Client: Here is the target, a DUF218 domain-containing protein, possibly just one domain of it: MTYPFDCLTELVFVPEEEPRPADIILVPGGSHTQPMAIAAQLYHEGYAPLVLPSGGNNPKLDRTEWEHLQQIGVSLGVPEHAILREDKAKNTFDNARNSWSIIKEHQLEVNRAILVCKAYFSRRALMTYQAVFPPTVQFCVQQDSTRVNRHDWFKEEAGIKLVLTEARKIATYFEPHIPRWVERQASSR

And here is the starting design, a 93-residue minibinder: SDDEEDEKTFLDFSLVIKVTLTAIKNLGNEEKKEKALKVIKETAEKYKNRESFKEVYEIMIRLEELLKKDASKEELMEALKEYKKAMKEAMRQ

Folding the sequences together gives this model.
Amino acid sequence: MTYPFDCLTELVFVPEEEPRPADIILVPGGSHTQPMAIAAQLYHEGYAPLVLPSGGNNPKLDRTEWEHLQQIGVSLGVPEHAILREDKAKNTFDNARNSWSIIKEHQLEVNRAILVCKAYFSRRALMTYQAVFPPTVQFCVQQDSTRVNRHDWFKEEAGIKLVLTEARKIATYFEPHIPRWVERQASSR
Amino acid sequence: SDDEEDEKTFLDFSLVIKVTLTAIKNLGNEEKKEKALKVIKETAEKYKNRESFKEVYEIMIRLEELLKKDASKEELMEALKEYKKAMKEAMRQ
């Protein structure tokens, strides 16, 4: 079945793909449990040797988002030494910038990364990390489709509001980045 | 809340994946096998009467049976793949 709003679905939701081996798993912060549980599963399946959850203070939590996510990973058997710390980020661009700084601080060579997030956040998260990370880093997106997903987000008011909010953020936050991407591609010819 | 219930369920189901993978990586290790069996059994009991998780429950029972009969790595991995698909579908609803 096709709808007039299918373009919003394609804008907001990155297509699902099978995971591929990577140098690191990246988890942008939030209060949700599922993205870190998926990251733990990917770690245990051998897709990457390191996990970097990222996020600072959150009014819904009595700890940083990083602490919340780290505890989930440990509860699912990810060893503490495999989890890198980023506990200061205040927004998604901070998640990306601070995570890249942590990668550089640990002298890690990252050519491929797995980005793990809620499905309705996947496009904005991907674009944000692509805007910040070097263009040589290739991203694979793995996503949690609990409740709000590409197939039925439009069936409930809460899902509609979430997806339209994400679309608005994508339209708003990337104005300065579009010319930079165009210039980057022109220079690499 | 619905979000909190979903998160607890997701974690319960994720732990089944973790312990099963550990058992597969350590075939022949009775300690890892018994830990997996315990987690699977406890999780299956918790969700056996939840209609929306019926398929997940049935595959948990299958995982338990496969572990008890010392099924091959290939059989266990295939059942785990089916489990992950069923889990994703159930959590979407």

How does it sit on the target?

Consultant: Every structure and binding change here is computed by a model, not measured. The binder's first helix makes most of the contacts. Its D6 forms a salt bridge with target R147, E7 and L11 meet target T33, and F10 rests against target Q34, A37 and I38. Further along, binder S14, L15, I17, K18, L21 and K25 cover target Q41, H44, E45 and L76. From the fourth helix, K84 pairs with target E45, R92 with target E16, and the M91 backbone hydrogen-bonds to that of target R147.

Client: In the first round, which direction does the affinity move with the binder mutation F10->W?

Consultant: Sharply downward, the model predicts. Phenylalanine lies against target Q34, A37 and I38, whereas the tryptophan variant cannot be placed reliably on the target. The larger double ring may not fit there. F10 stays.

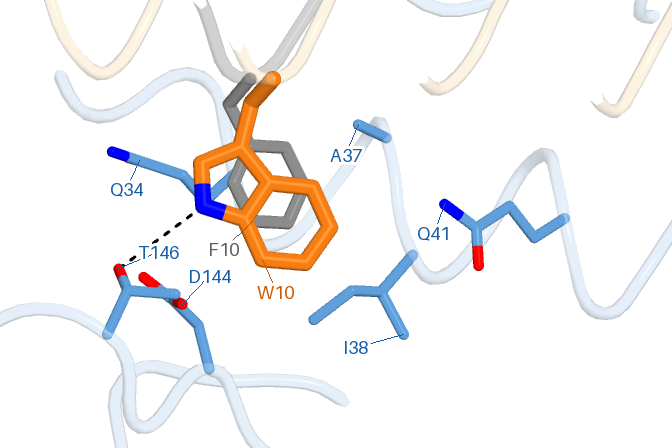
F10->W beside target Q34, A37 and I38, with the old side chain gray, the new one orange and target residues blue. In every panel, a dashed line is a polar contact in that particular model; the text goes by what most predictions agree on, which may be fewer bonds.

Client: Is binding lower or higher after E7->V?

Consultant: Predicted binding is much lower. The glutamate hydrogen-bonds to target T33, including its backbone, and with valine no dependable binding arrangement emerges. Valine's side chain cannot make those bonds, and its branching near the backbone suits helices poorly, so either could contribute. The starting design remains the best so far.

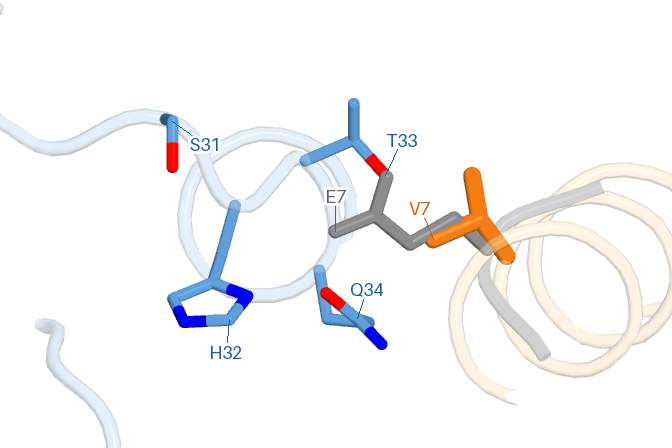
E7->V with target S31, H32, T33 and Q34.

Client: Does I17->Y make this binder stickier?

Consultant: Yes, it is predicted to be stickier. Isoleucine only leans on target Q41. Tyrosine keeps that contact and adds a hydrogen bond to target E45. A ring tipped with a hydroxyl probably suits this polar patch because it can both pack and donate a bond. The best design so far now carries Y17.

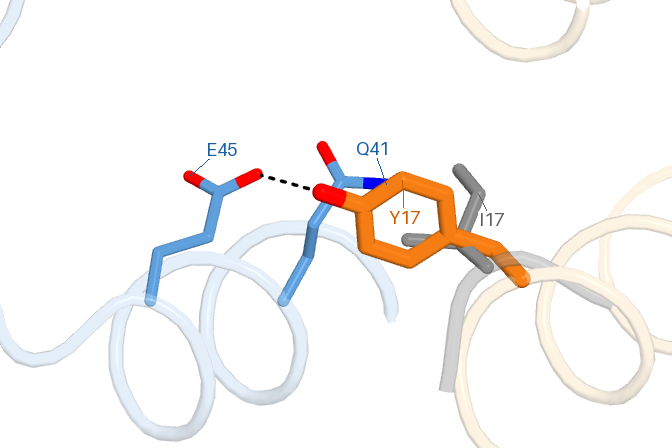
I17->Y next to target Q41 and E45.

Client: Suppose L11->I were added. Would this become a poorer binder?

Consultant: Yes, a poorer one in the prediction. Leucine touches target T33, while isoleucine touches both T33 and L76, and binder D3 gains a salt bridge to target R147. Those added contacts don't explain the decline. Isoleucine's weaker preference for helices is one possibility. L11 is kept.

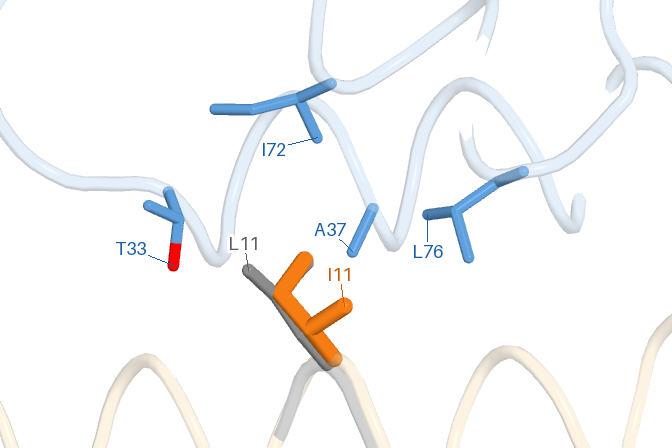
L11->I among target T33, A37, I72 and L76.

Client: In what direction, if any, would K84->I move binding?

Consultant: Steeply downward, as modelled. The lysine forms a salt bridge with target E45, and with isoleucine the binder's placement becomes uncertain. A short hydrocarbon side chain offers nothing to a carboxylate, so the charge pair may help hold the fourth helix against the target. K84 stays.

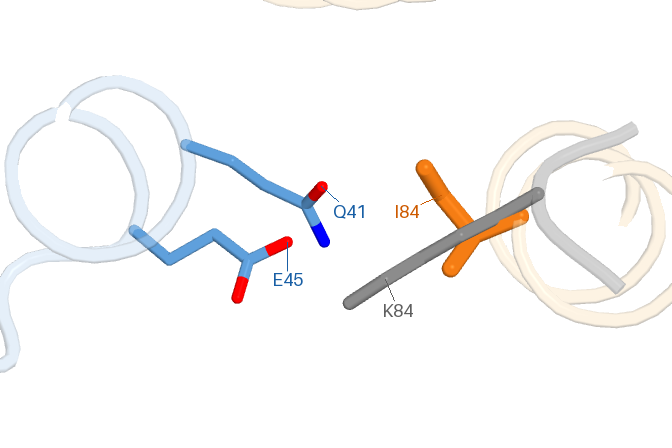
K84->I near target Q41 and E45.

Client: Evaluate Y17->L: better binder, worse binder, or equivalent?

Consultant: A worse binder than the best design so far, by prediction. Leucine still contacts target Q41 but gives up the hydrogen bond to E45. Binder E7 gains hydrogen bonds to target T33, and binder L21 reaches target E45, without making up the difference. Both leucine and isoleucine trail tyrosine, which suggests that its hydroxyl, its ring or both matter. Y17 is retained.

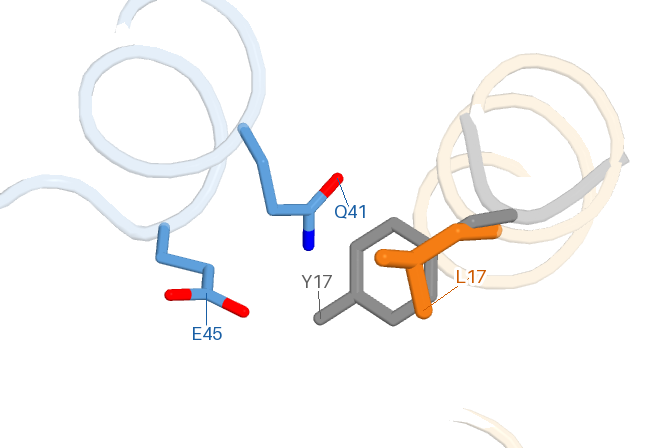
Y17->L with target Q41 and E45.

Client: Which way does the affinity go with F10->M?

Consultant: The computed affinity falls a long way. Methionine keeps target Q34 and A37 but loses I38. Elsewhere, binder L15 and K18 leave target L76 as binder L11 reaches it, and E7 shifts its hydrogen bond from target H32 to T33. A flexible chain seems unable to seat the helix as the flat ring does, and the mutation is dropped.

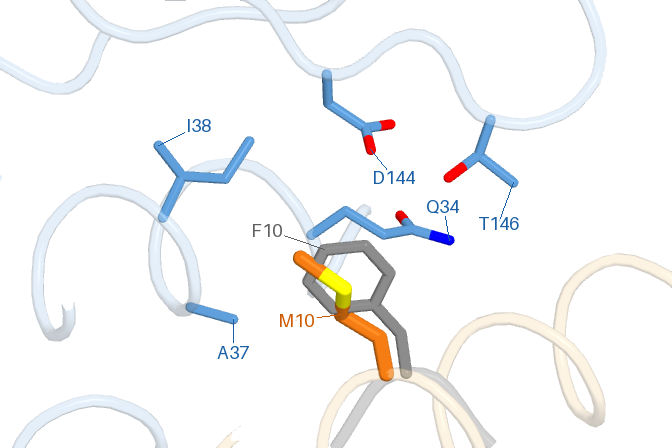
F10->M beside target Q34, A37, I38, D144 and T146.

Client: Is binding lower or higher after F10->D?

Consultant: Far lower, according to the model. No trustworthy arrangement replaces the ring's packing on target Q34, A37 and I38. Aspartate is short and charged, probably a poor match for the nonpolar A37 and I38, and it could be repelled by nearby target D144. The best design so far is unchanged.

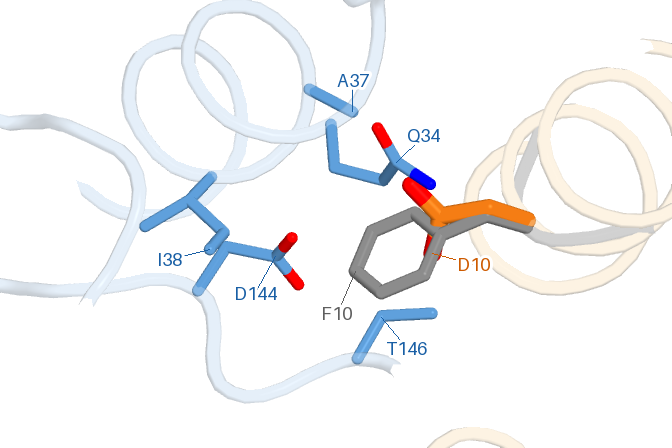
F10->D laid onto the earlier design's pose, with target Q34, A37, I38, D144 and T146.

Client: Does F10->Y make the binder stickier?

Consultant: No, it is expected to be less sticky. Tyrosine touches the same target residues, Q34, A37 and I38, so the contacts alone don't account for the loss. Its hydroxyl may be partly buried without a partner, unlike the one at binder position 17. Phenylalanine stays.

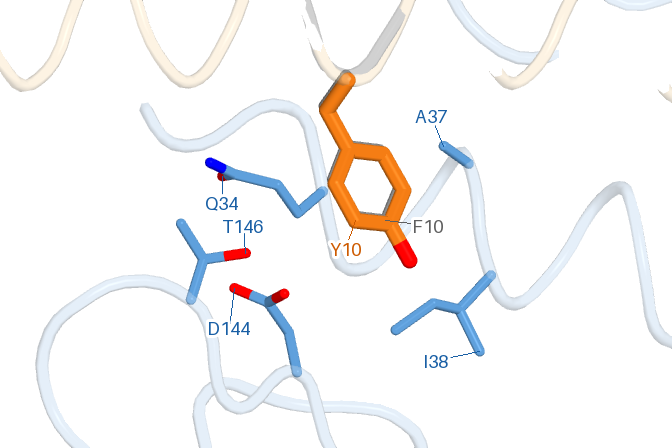
F10->Y against target Q34, A37 and I38.

Client: Suppose M91->L were present. Would the binder be poorer?

Consultant: Yes, much poorer in the prediction. In the best design so far, methionine rests on target T146, which leucine only grazes. Binder D6 also loses its packing against target T146 and R147, although binder D3 gains a salt bridge to R147. Methionine's longer reach may keep this target loop engaged, and M91 is kept.

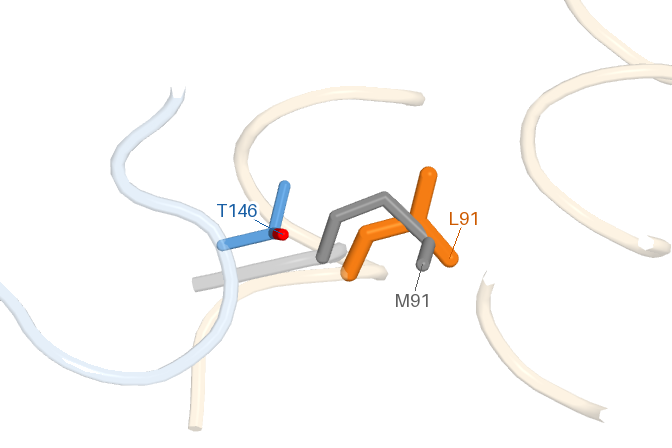
M91->L next to target T146.

Client: In what direction, if any, would F10->L move binding?

Consultant: Predicted binding drops heavily. The model cannot settle on how this variant docks, so there are no new contacts to compare with the ring's hold on target Q34, A37 and I38. Being hydrophobic is apparently not enough here, and shape probably matters too. F10 remains.

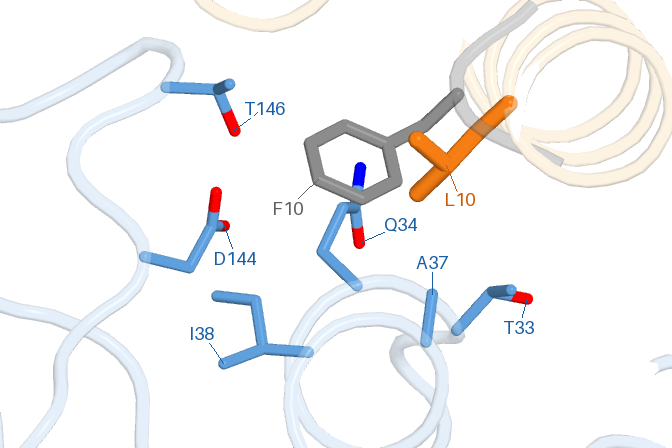
F10->L with target T33, Q34, A37 and I38.

Client: How does E7->T rate: better, worse or equivalent?

Consultant: Far worse, as computed. In the best design so far, E7 hydrogen-bonds to target H32 and lies against H32 and T33. With threonine, the complex is too uncertain to read. Threonine can form hydrogen bonds but is short and branched like valine, which suggests that this position needs glutamate's reach, charge or helix preference. E7 stays.

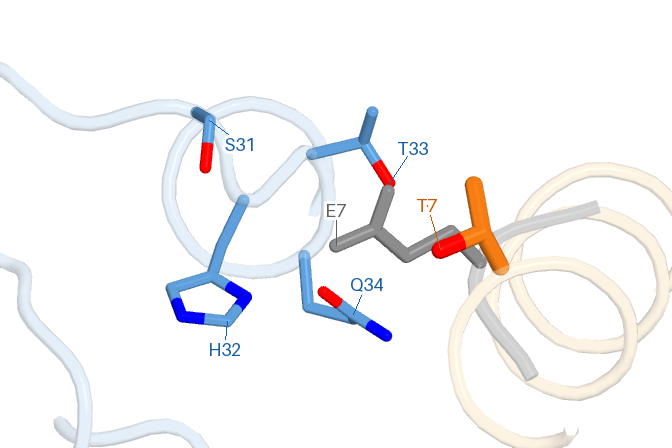
E7->T near target S31, H32, T33 and Q34.

Client: Which direction does the affinity move with S52->R?

Consultant: Upward, the model predicts. The serine sits in a binder loop and makes no consistent contact with the target. Arginine comes close to target R147, where two positive charges would ordinarily repel, so the contacts don't explain the gain. R52 joins Y17 in the best design so far.

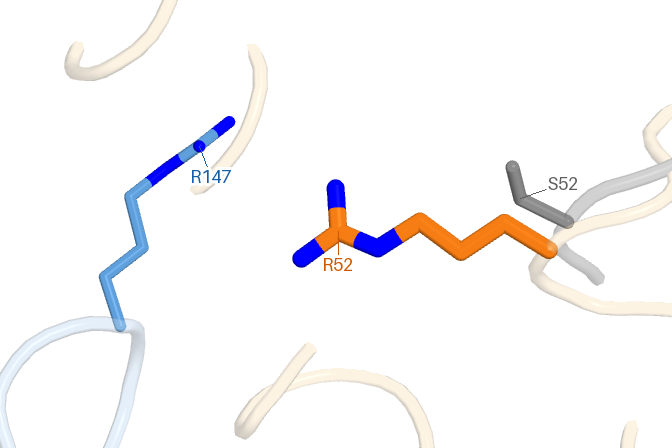
S52->R and target R147.

Client: Is binding lower or higher after K18->V?

Consultant: Higher, in the prediction. Lysine lies against target H44 and L76. Valine keeps both and adds target Q41, while binder L21 gains contact with target E45. A compact nonpolar side chain may nestle beside L76 more easily than a long charged one. V18 is carried forward with Y17 and R52.

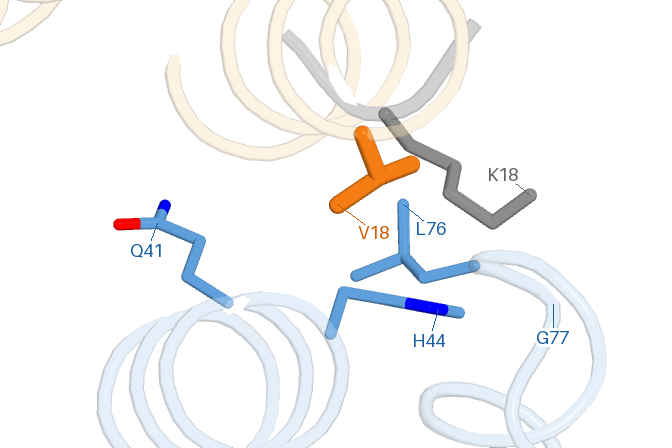
K18->V among target Q41, H44, L76 and G77.

Client: With R52 and V18 now in place, does F10->D make the binder stickier?

Consultant: No, it is modelled as less sticky. In this round the variant can be placed, and aspartate touches target Q34 but loses A37 and I38. Binder L11 leaves target T33, and M91 loses its backbone bond to target R147. Binder D3 gains a salt bridge to R147 and E7 a bond to the T33 backbone, but these apparently cannot replace the ring's packing. F10 is retained.

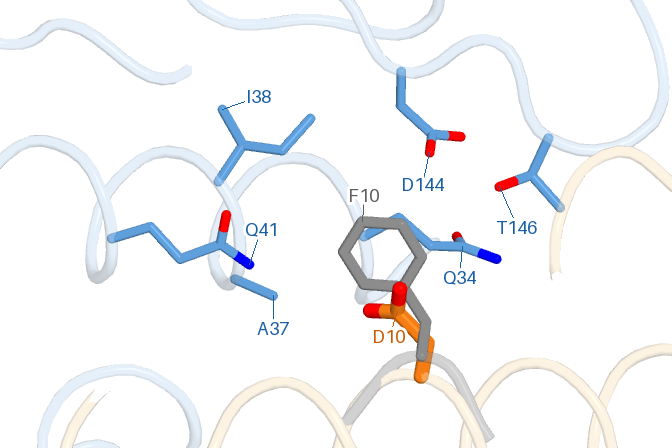
F10->D beside target Q34, A37, I38 and Q41.

Client: Which design comes out best overall?

Consultant: The one combining I17->Y, K18->V and S52->R, which has a confidently modelled interface and is predicted to bind far better than the start: SDDEEDEKTFLDFSLVYVVTLTAIKNLGNEEKKEKALKVIKETAEKYKNRERFKEVYEIMIRLEELLKKDASKEELMEALKEYKKAMKEAMRQ

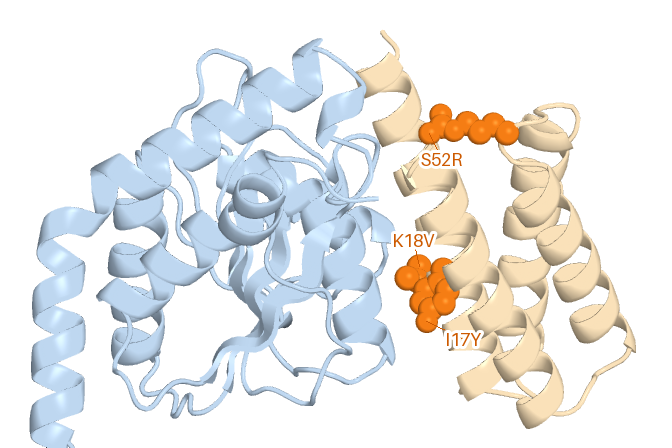
The whole final complex, with the target pale blue, the binder pale orange and the side chains that differ from the start as orange spheres.

Client: What does this target want from a binder?

Consultant: Along the binder's first helix, the predictions favor glutamate at 7 to reach target H32 and T33, phenylalanine at 10 over target Q34, A37 and I38, and leucine rather than isoleucine at 11. They favor tyrosine at 17, packing on target Q41 and bonding to E45, and a compact valine at 18 beside target H44 and L76. On the fourth helix, they favor lysine at 84 opposite target E45 and methionine at 91 against the target's T146 and R147 loop. Arginine at binder position 52 is also preferred, for no evident reason.

They argue against short branched residues at 7, a hydrophobic replacement for the charge at 84, and a shorter reach at 91. Position 10 looks especially particular, since a bigger ring, an added hydroxyl, an aliphatic chain and a negative charge all lower predicted binding.